User: The target is bacterial holo-[acyl-carrier-protein] synthase.

Target sequence: MPIVGHGVDLTEIDRVARMLDEHGVRFRDRVFTAAEQSYAEAARRGRAERYAARFAGKEAVLKALGTGLRGGMRWTEIAFEHTPRGGPVVALSGRCRVVADGLGVVAWHVSFSHVRGPGGESHGSGLALASVIAWGEEPLRATSGAGC

Starting nanobody, numbered sequentially along the chain: EVQLVESGGGLVQPGGSLRLSCAASGFTFSMYDMSWVRQAPGKGLEWIGRINFLGGTNYNPSLKSLVTISRDNSKNTLYLQMNSLRAEDTATYYCAKDRDEYVDGGDDISGLDYWGQGTTVTVSS

Model: All structures and outcomes here are computed predictions, not measurements.

User: A basic question for the first round: what does p.Met31Gln do to affinity?

Model: It sharply reduces predicted affinity. In CDR1, Met31 rests against the target's His23 and Arg26, and its backbone hydrogen-bonds to Arg30. Glutamine yields no reliable pose, suggesting that methionine's nonpolar surface matters. The starting nanobody remains the template, the best design so far.

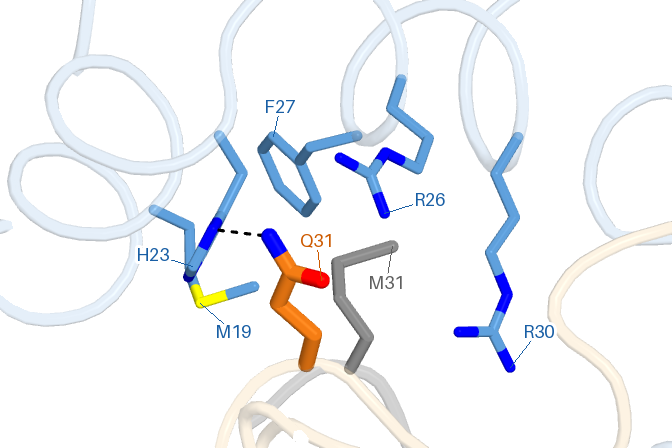
The p.Met31Gln site, with the old side chain gray, the new one orange, and target residues including His23, Arg26 and Arg30 blue. Throughout, dashed lines are the polar contacts of just the one model drawn; a bond that most other predictions lack is treated as absent in the text.

User: If I dropped p.Asp108Glu from the panel, would I miss a better binder?

Model: No, predicted binding is about the same. Asp108 in CDR3 has no stable partner. The longer glutamate reaches a salt bridge with target Arg70, but brings no clear gain and is not kept.

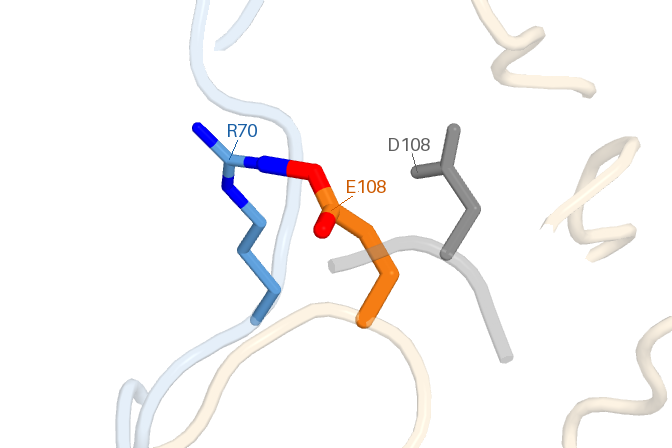
Replacement p.Asp108Glu with target Arg70.

User: Is the p.Tyr32Trp variant stronger or weaker than the template?

Model: Weaker, as modelled. Tyr32 in CDR1 makes no lasting target contact, and the tryptophan variant cannot be placed reliably. The larger ring may crowd the loop, though the contacts do not establish that.

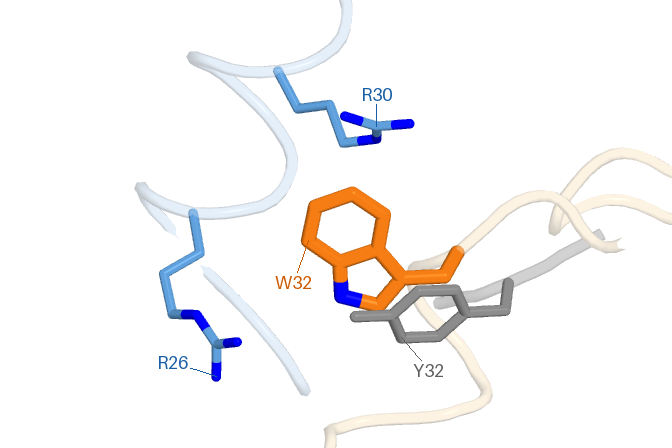
Replacement p.Tyr32Trp with target Arg26 and Arg30.

User: Does the nanobody bind better with p.Thr28Phe?

Model: No, it is predicted to bind worse. Thr28 in CDR1 only grazes the target's His23 and Arg26. Phenylalanine leaves the pose uncertain, perhaps because this edge has little room for a ring.

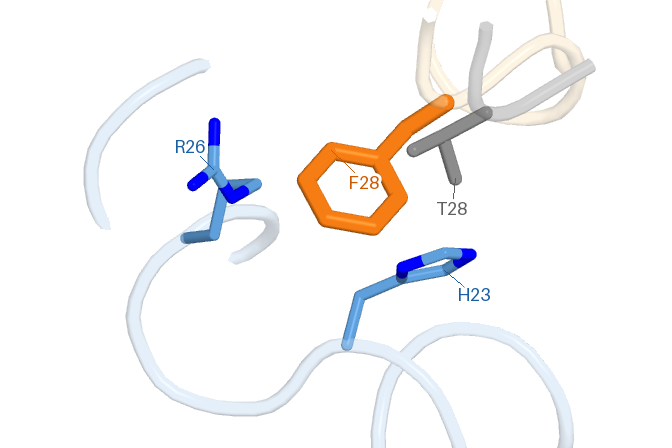
Replacement p.Thr28Phe with target His23 and Arg26.

User: What does p.Arg50Gln do to affinity?

Model: It reduces computed affinity. Arg50 in CDR2 brushes the target's Gly68 and Leu69, and glutamine gives no dependable pose. Such faint contacts do not explain the loss.

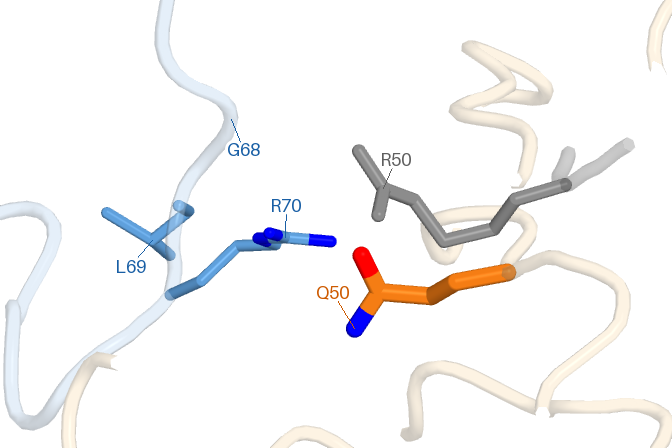
Replacement p.Arg50Gln with target Gly68, Leu69 and Arg70.

User: Would dropping p.Ser30Asp mean missing a better binder?

Model: No, expected binding is about the same, so serine stays. Both side chains hydrogen-bond from CDR1 to target His23. Aspartate also presses against that histidine, but sits near the target's negative Glu22, which may offset any benefit. Elsewhere, binder Asp108 gains a salt bridge with target Arg70, while binder Leu54 loses target Met19.

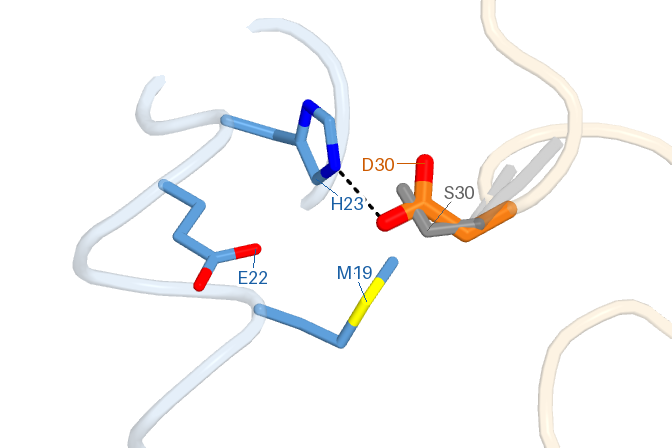
Replacement p.Ser30Asp with target Met19, Glu22 and His23.

User: Is p.Phe53Arg a stronger or weaker binder than the template?

Model: Far weaker, by prediction. Phe53 in CDR2 nestles among the target's Met19, Phe27, Arg30, Val31 and Trp75. No reliable pose emerges with arginine, probably because a positive charge is costly to bury in a largely hydrophobic pocket bordered by another arginine.

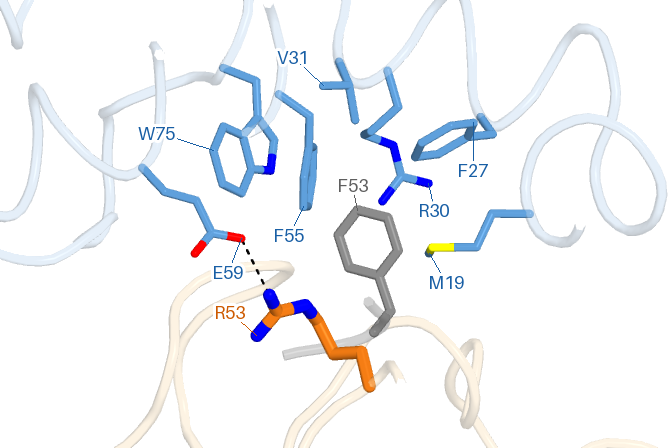
Replacement p.Phe53Arg with target Met19, Phe27, Arg30, Val31 and Trp75.

User: Does binding improve with p.Leu54Ser?

Model: No, modelled binding is far worse. Leu54 in CDR2 lies against the target's Val16, Met19, Phe27 and Phe55, with a backbone hydrogen bond to Arg15. Serine gives no trustworthy pose, and is likely too small and polar to cover that patch.

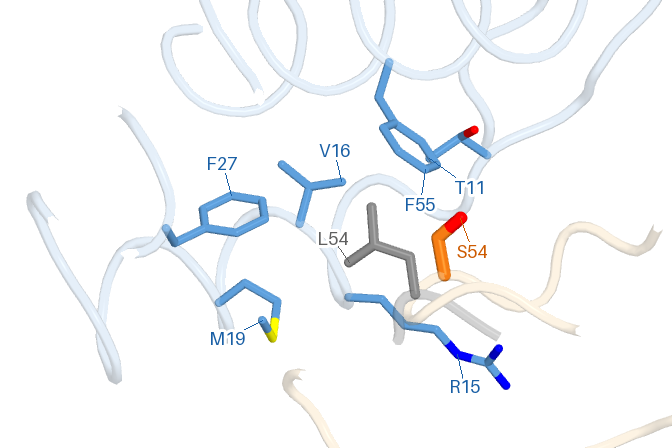
Replacement p.Leu54Ser with target Arg15, Val16, Met19, Phe27 and Phe55.

User: How does p.Asp98Gln affect affinity?

Model: It leaves predicted affinity about where it is. Neither residue at this CDR3 position holds a steady target contact, although binder Leu54 loses touch with target Phe27. The template is unchanged.

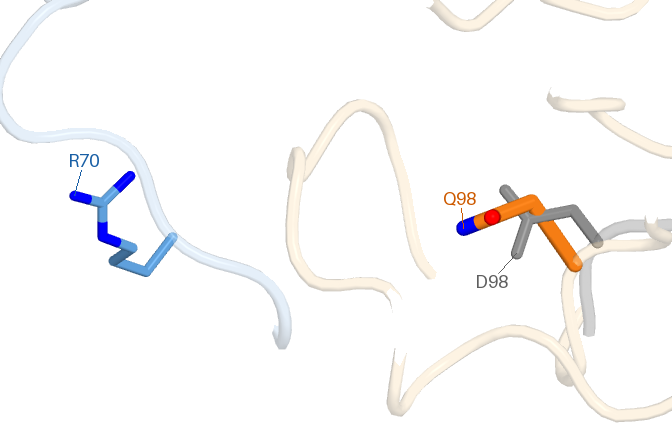
Replacement p.Asp98Gln with target Arg70.

User: Suppose I drop p.Tyr32Glu. Do I miss a better binder?

Model: No, computed binding is about the same, and tyrosine stays. Unlike tyrosine, glutamate skims target Arg30. The pose shifts, bringing binder Met31, Asn52 and Asn58 against target Phe27, Trp75 and Gly68, respectively. Position 32 apparently tolerates losing its ring better than enlarging it.

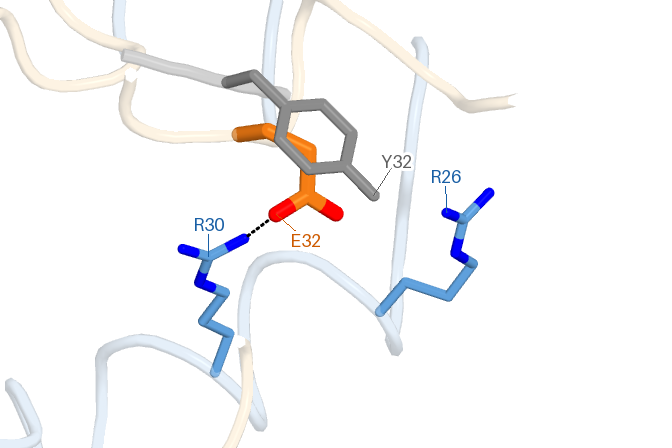
Replacement p.Tyr32Glu with target Arg26 and Arg30.

User: Is the p.Leu54Gln variant stronger or weaker than the template?

Model: Far weaker in the prediction, with no dependable pose to replace leucine's fit against target Val16, Met19, Phe27 and Phe55. Glutamine is much closer to leucine in size than serine is, so lost hydrophobicity is the likely common cause.

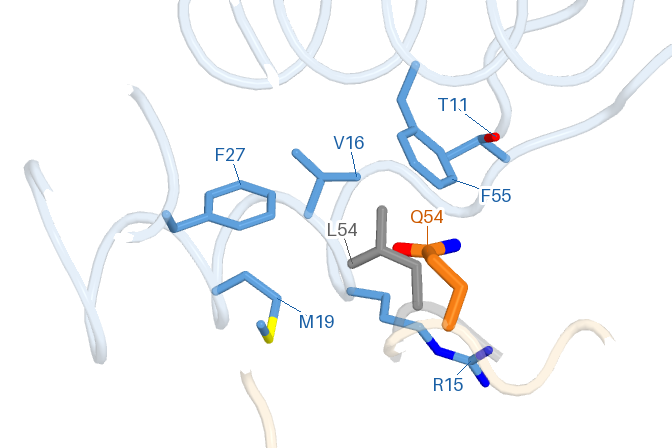
Replacement p.Leu54Gln with target Val16, Met19, Phe27 and Phe55.

User: Does the nanobody bind better with p.Asp104Val?

Model: Yes, predicted binding is better, and this becomes the template. Asp104 in CDR3 has no stable contact, whereas valine settles against the target's Leu62, Met73 and Trp75 and forms a backbone-to-backbone hydrogen bond with Met73. Binder Phe53 also gains target Phe55. A nonpolar side chain plausibly anchors the loop where a carboxylate would resist burial.

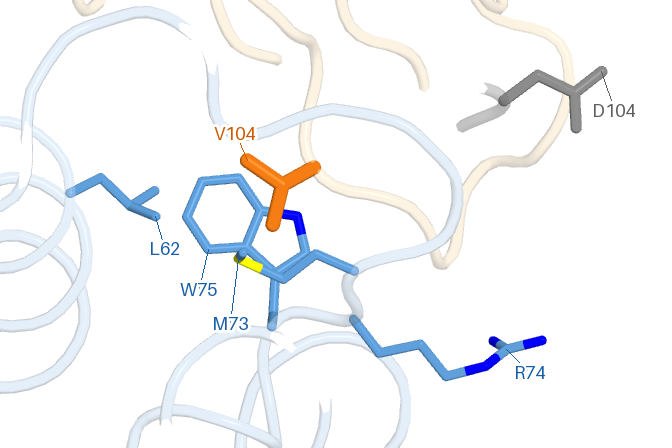
Replacement p.Asp104Val with target Leu62, Met73 and Trp75, the old binder overlaid on the new pose.

User: What does p.Glu101Tyr do to affinity in this round?

Model: It greatly reduces expected affinity. In the new template, Glu101 in CDR3 forms a salt bridge with target Arg26 and a backbone hydrogen bond to Arg30. Tyrosine instead leans on target Arg74, and the pose shifts. Binder Tyr102 loses target Arg30, and binder Val104 loses its hydrogen bond to Met73 and its packing against Trp75. The charge pair probably helps position the whole loop.

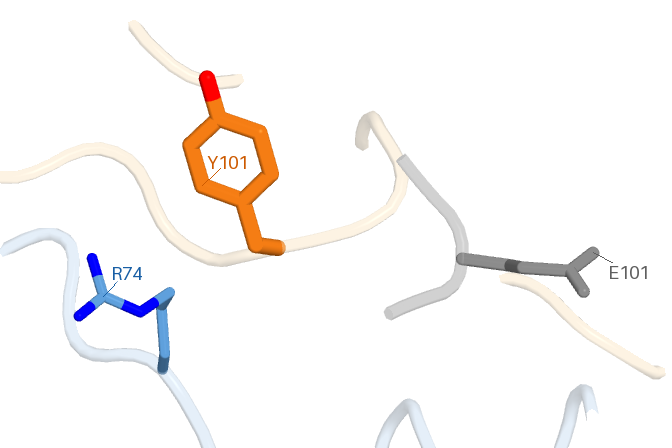
Replacement p.Glu101Tyr with target Arg74, the old binder overlaid on the new pose.

User: Would leaving p.Val103Gly off the panel cost me a better binder?

Model: Yes, keep it: modelled binding improves, and it joins the template. Val103 in CDR3 touches target Gly72, while glycine makes a backbone hydrogen bond to target Trp75. Binder Tyr102 gains packing against target Met19 and Arg26 and a hydrogen bond to His23. In exchange, binder Met31 loses its hydrogen bond to Arg30, and binder Phe53 parts from Met19 and Arg30. Glycine's backbone freedom may let the loop seat more closely.

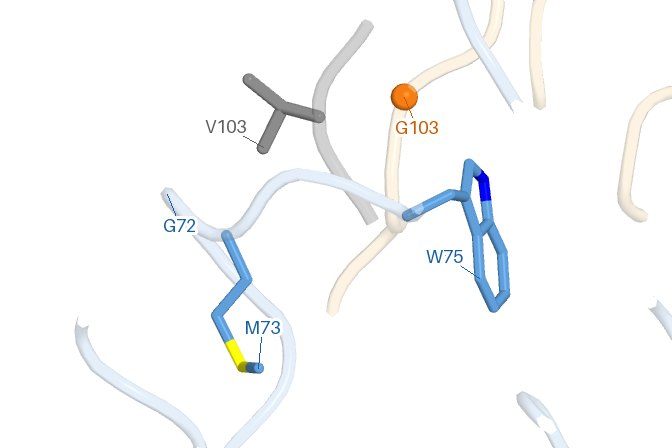
Replacement p.Val103Gly with target Gly72, Met73 and Trp75.

User: Is p.Gly105Tyr stronger or weaker than that template?

Model: Far weaker, as computed. Gly105 in CDR3 only grazes target Arg70. Tyrosine reaches target Leu62 and Lys63, and binder Phe53 regains Met19 but loses Val31. Binder Tyr102 also loses its hydrogen bond to target His23, and binder Val104 its contact with Arg74. Fitting the ring seems to unsettle its neighbours.

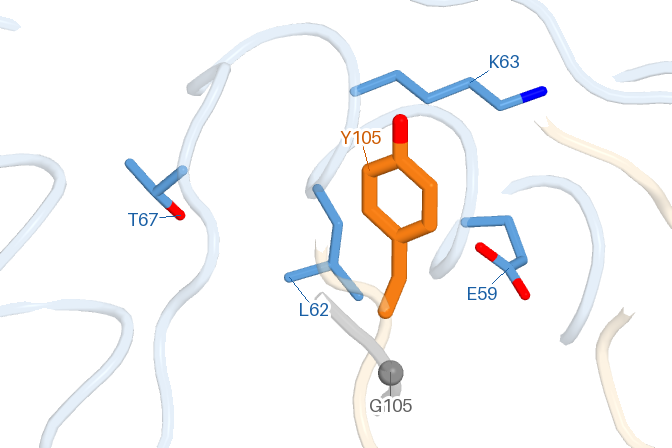
Replacement p.Gly105Tyr with target Leu62 and Lys63, the old binder overlaid on the new pose.

User: Is binding better with p.Tyr102Asn?

Model: No, it is predicted to be worse. Tyr102 in CDR3 lies against the target's Met19, Arg26, Phe27 and Arg30, hydrogen-bonding to His23 and, through its backbone, to Trp75. Asparagine merely brushes Arg30, Arg74 and Trp75, and binder Gly103 loses its bond to Trp75. Binder Met31 and Phe53 recover Arg30 and Met19, respectively, and binder Asp100 gains a salt bridge with Arg74, but these apparently cannot make up for the ring.

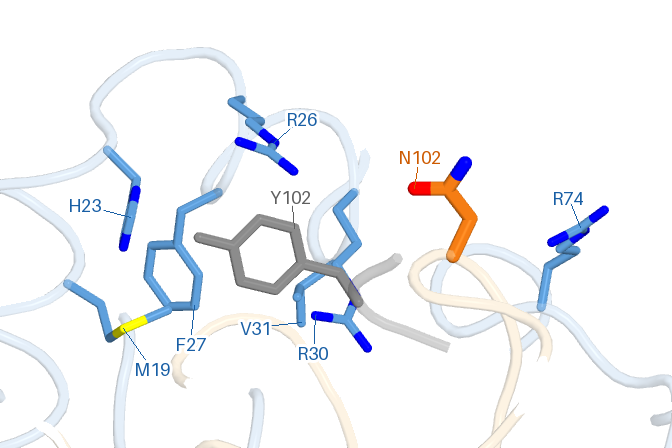
Replacement p.Tyr102Asn with target Met19, His23, Arg26, Phe27 and Arg30.

User: What happens to affinity with p.Gly55Ala?

Model: Predicted affinity rises, and the replacement enters the template. Gly55 in CDR2 hardly reaches target Arg15, whereas alanine rests against it. The added methyl group may supply useful packing, even though binder Leu54 loses target Met19.

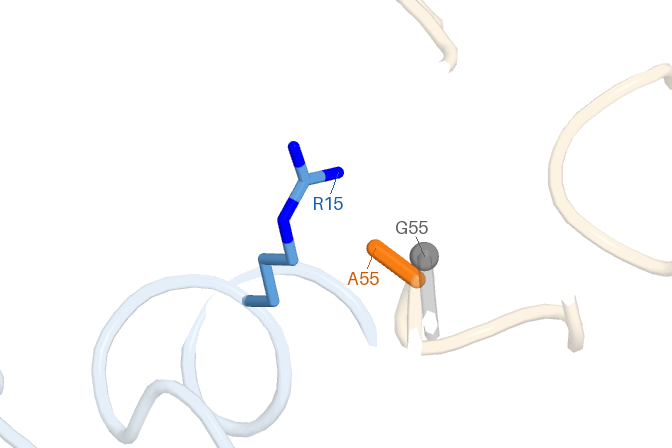
Replacement p.Gly55Ala with target Arg15.

User: If I drop p.Gly106Trp, am I missing a better binder?

Model: No, expected binding is about the same, so glycine stays. Gly106 in CDR3 skims the target's Arg70 and Gly71. Tryptophan lies against Gly71, but binder Arg50 loses its packing with target Arg70, possibly an even trade.

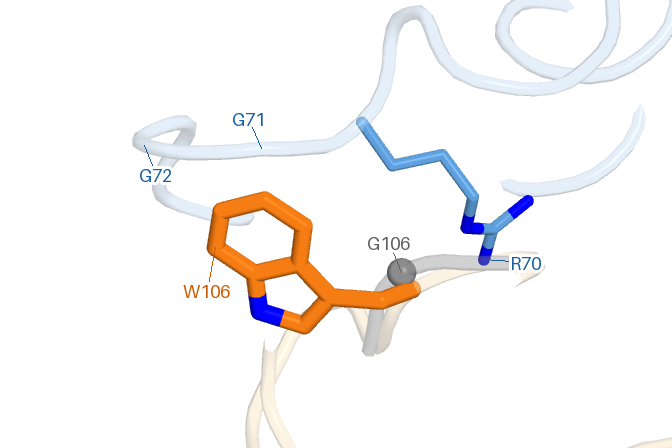
Replacement p.Gly106Trp with target Arg70, Gly71 and Gly72.

User: Which design ranks best overall?

Model: The one carrying p.Gly55Ala + p.Val103Gly + p.Asp104Val. Its interface is confidently modelled, and it is predicted to bind far better than the start.

Final sequence: EVQLVESGGGLVQPGGSLRLSCAASGFTFSMYDMSWVRQAPGKGLEWIGRINFLAGTNYNPSLKSLVTISRDNSKNTLYLQMNSLRAEDTATYYCAKDRDEYGVGGDDISGLDYWGQGTTVTVSS

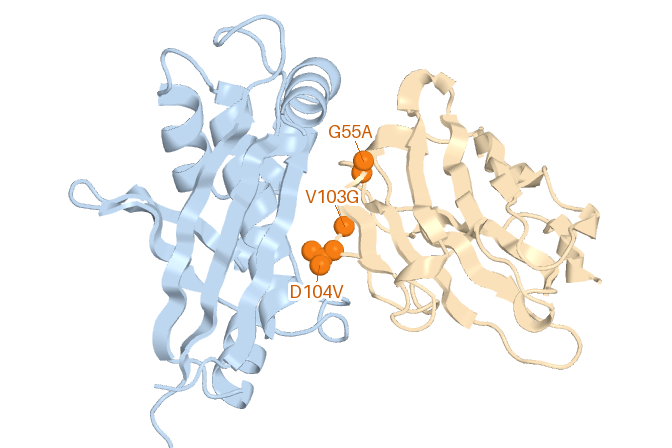
The whole final complex, with the target pale blue, the binder pale orange and the side chains that differ from the start as orange spheres.

User: What does this target want from a binder?

Model: The predictions favor hydrophobic anchors from both CDR2 and CDR3. In CDR2, aromatic Phe53 meets target Phe27, Val31, Phe55 and Trp75, aliphatic Leu54 covers Arg15, Val16 and Phe55, and small Ala55 adds to the Arg15 contact. Beside them, polar Asn52 hydrogen-bonds to target Glu59.

In CDR3, they favor an acid at 101 for target Arg26 and tyrosine at 102 for the helical surface around His23 and Phe27. Glycine suits 103, where the backbone bonds to Trp75, and a compact nonpolar residue suits 104, against Met73 and Trp75. In CDR1, they favor methionine at 31 against target His23 and Arg26.

They argue against charged or polar replacements at binder positions 31, 53 and 54, bulkier aromatics at 28, 32 and 105, and giving up Arg50, Glu101 or Tyr102. An extra peripheral contact, as at 106 or 108, does not by itself improve predicted binding.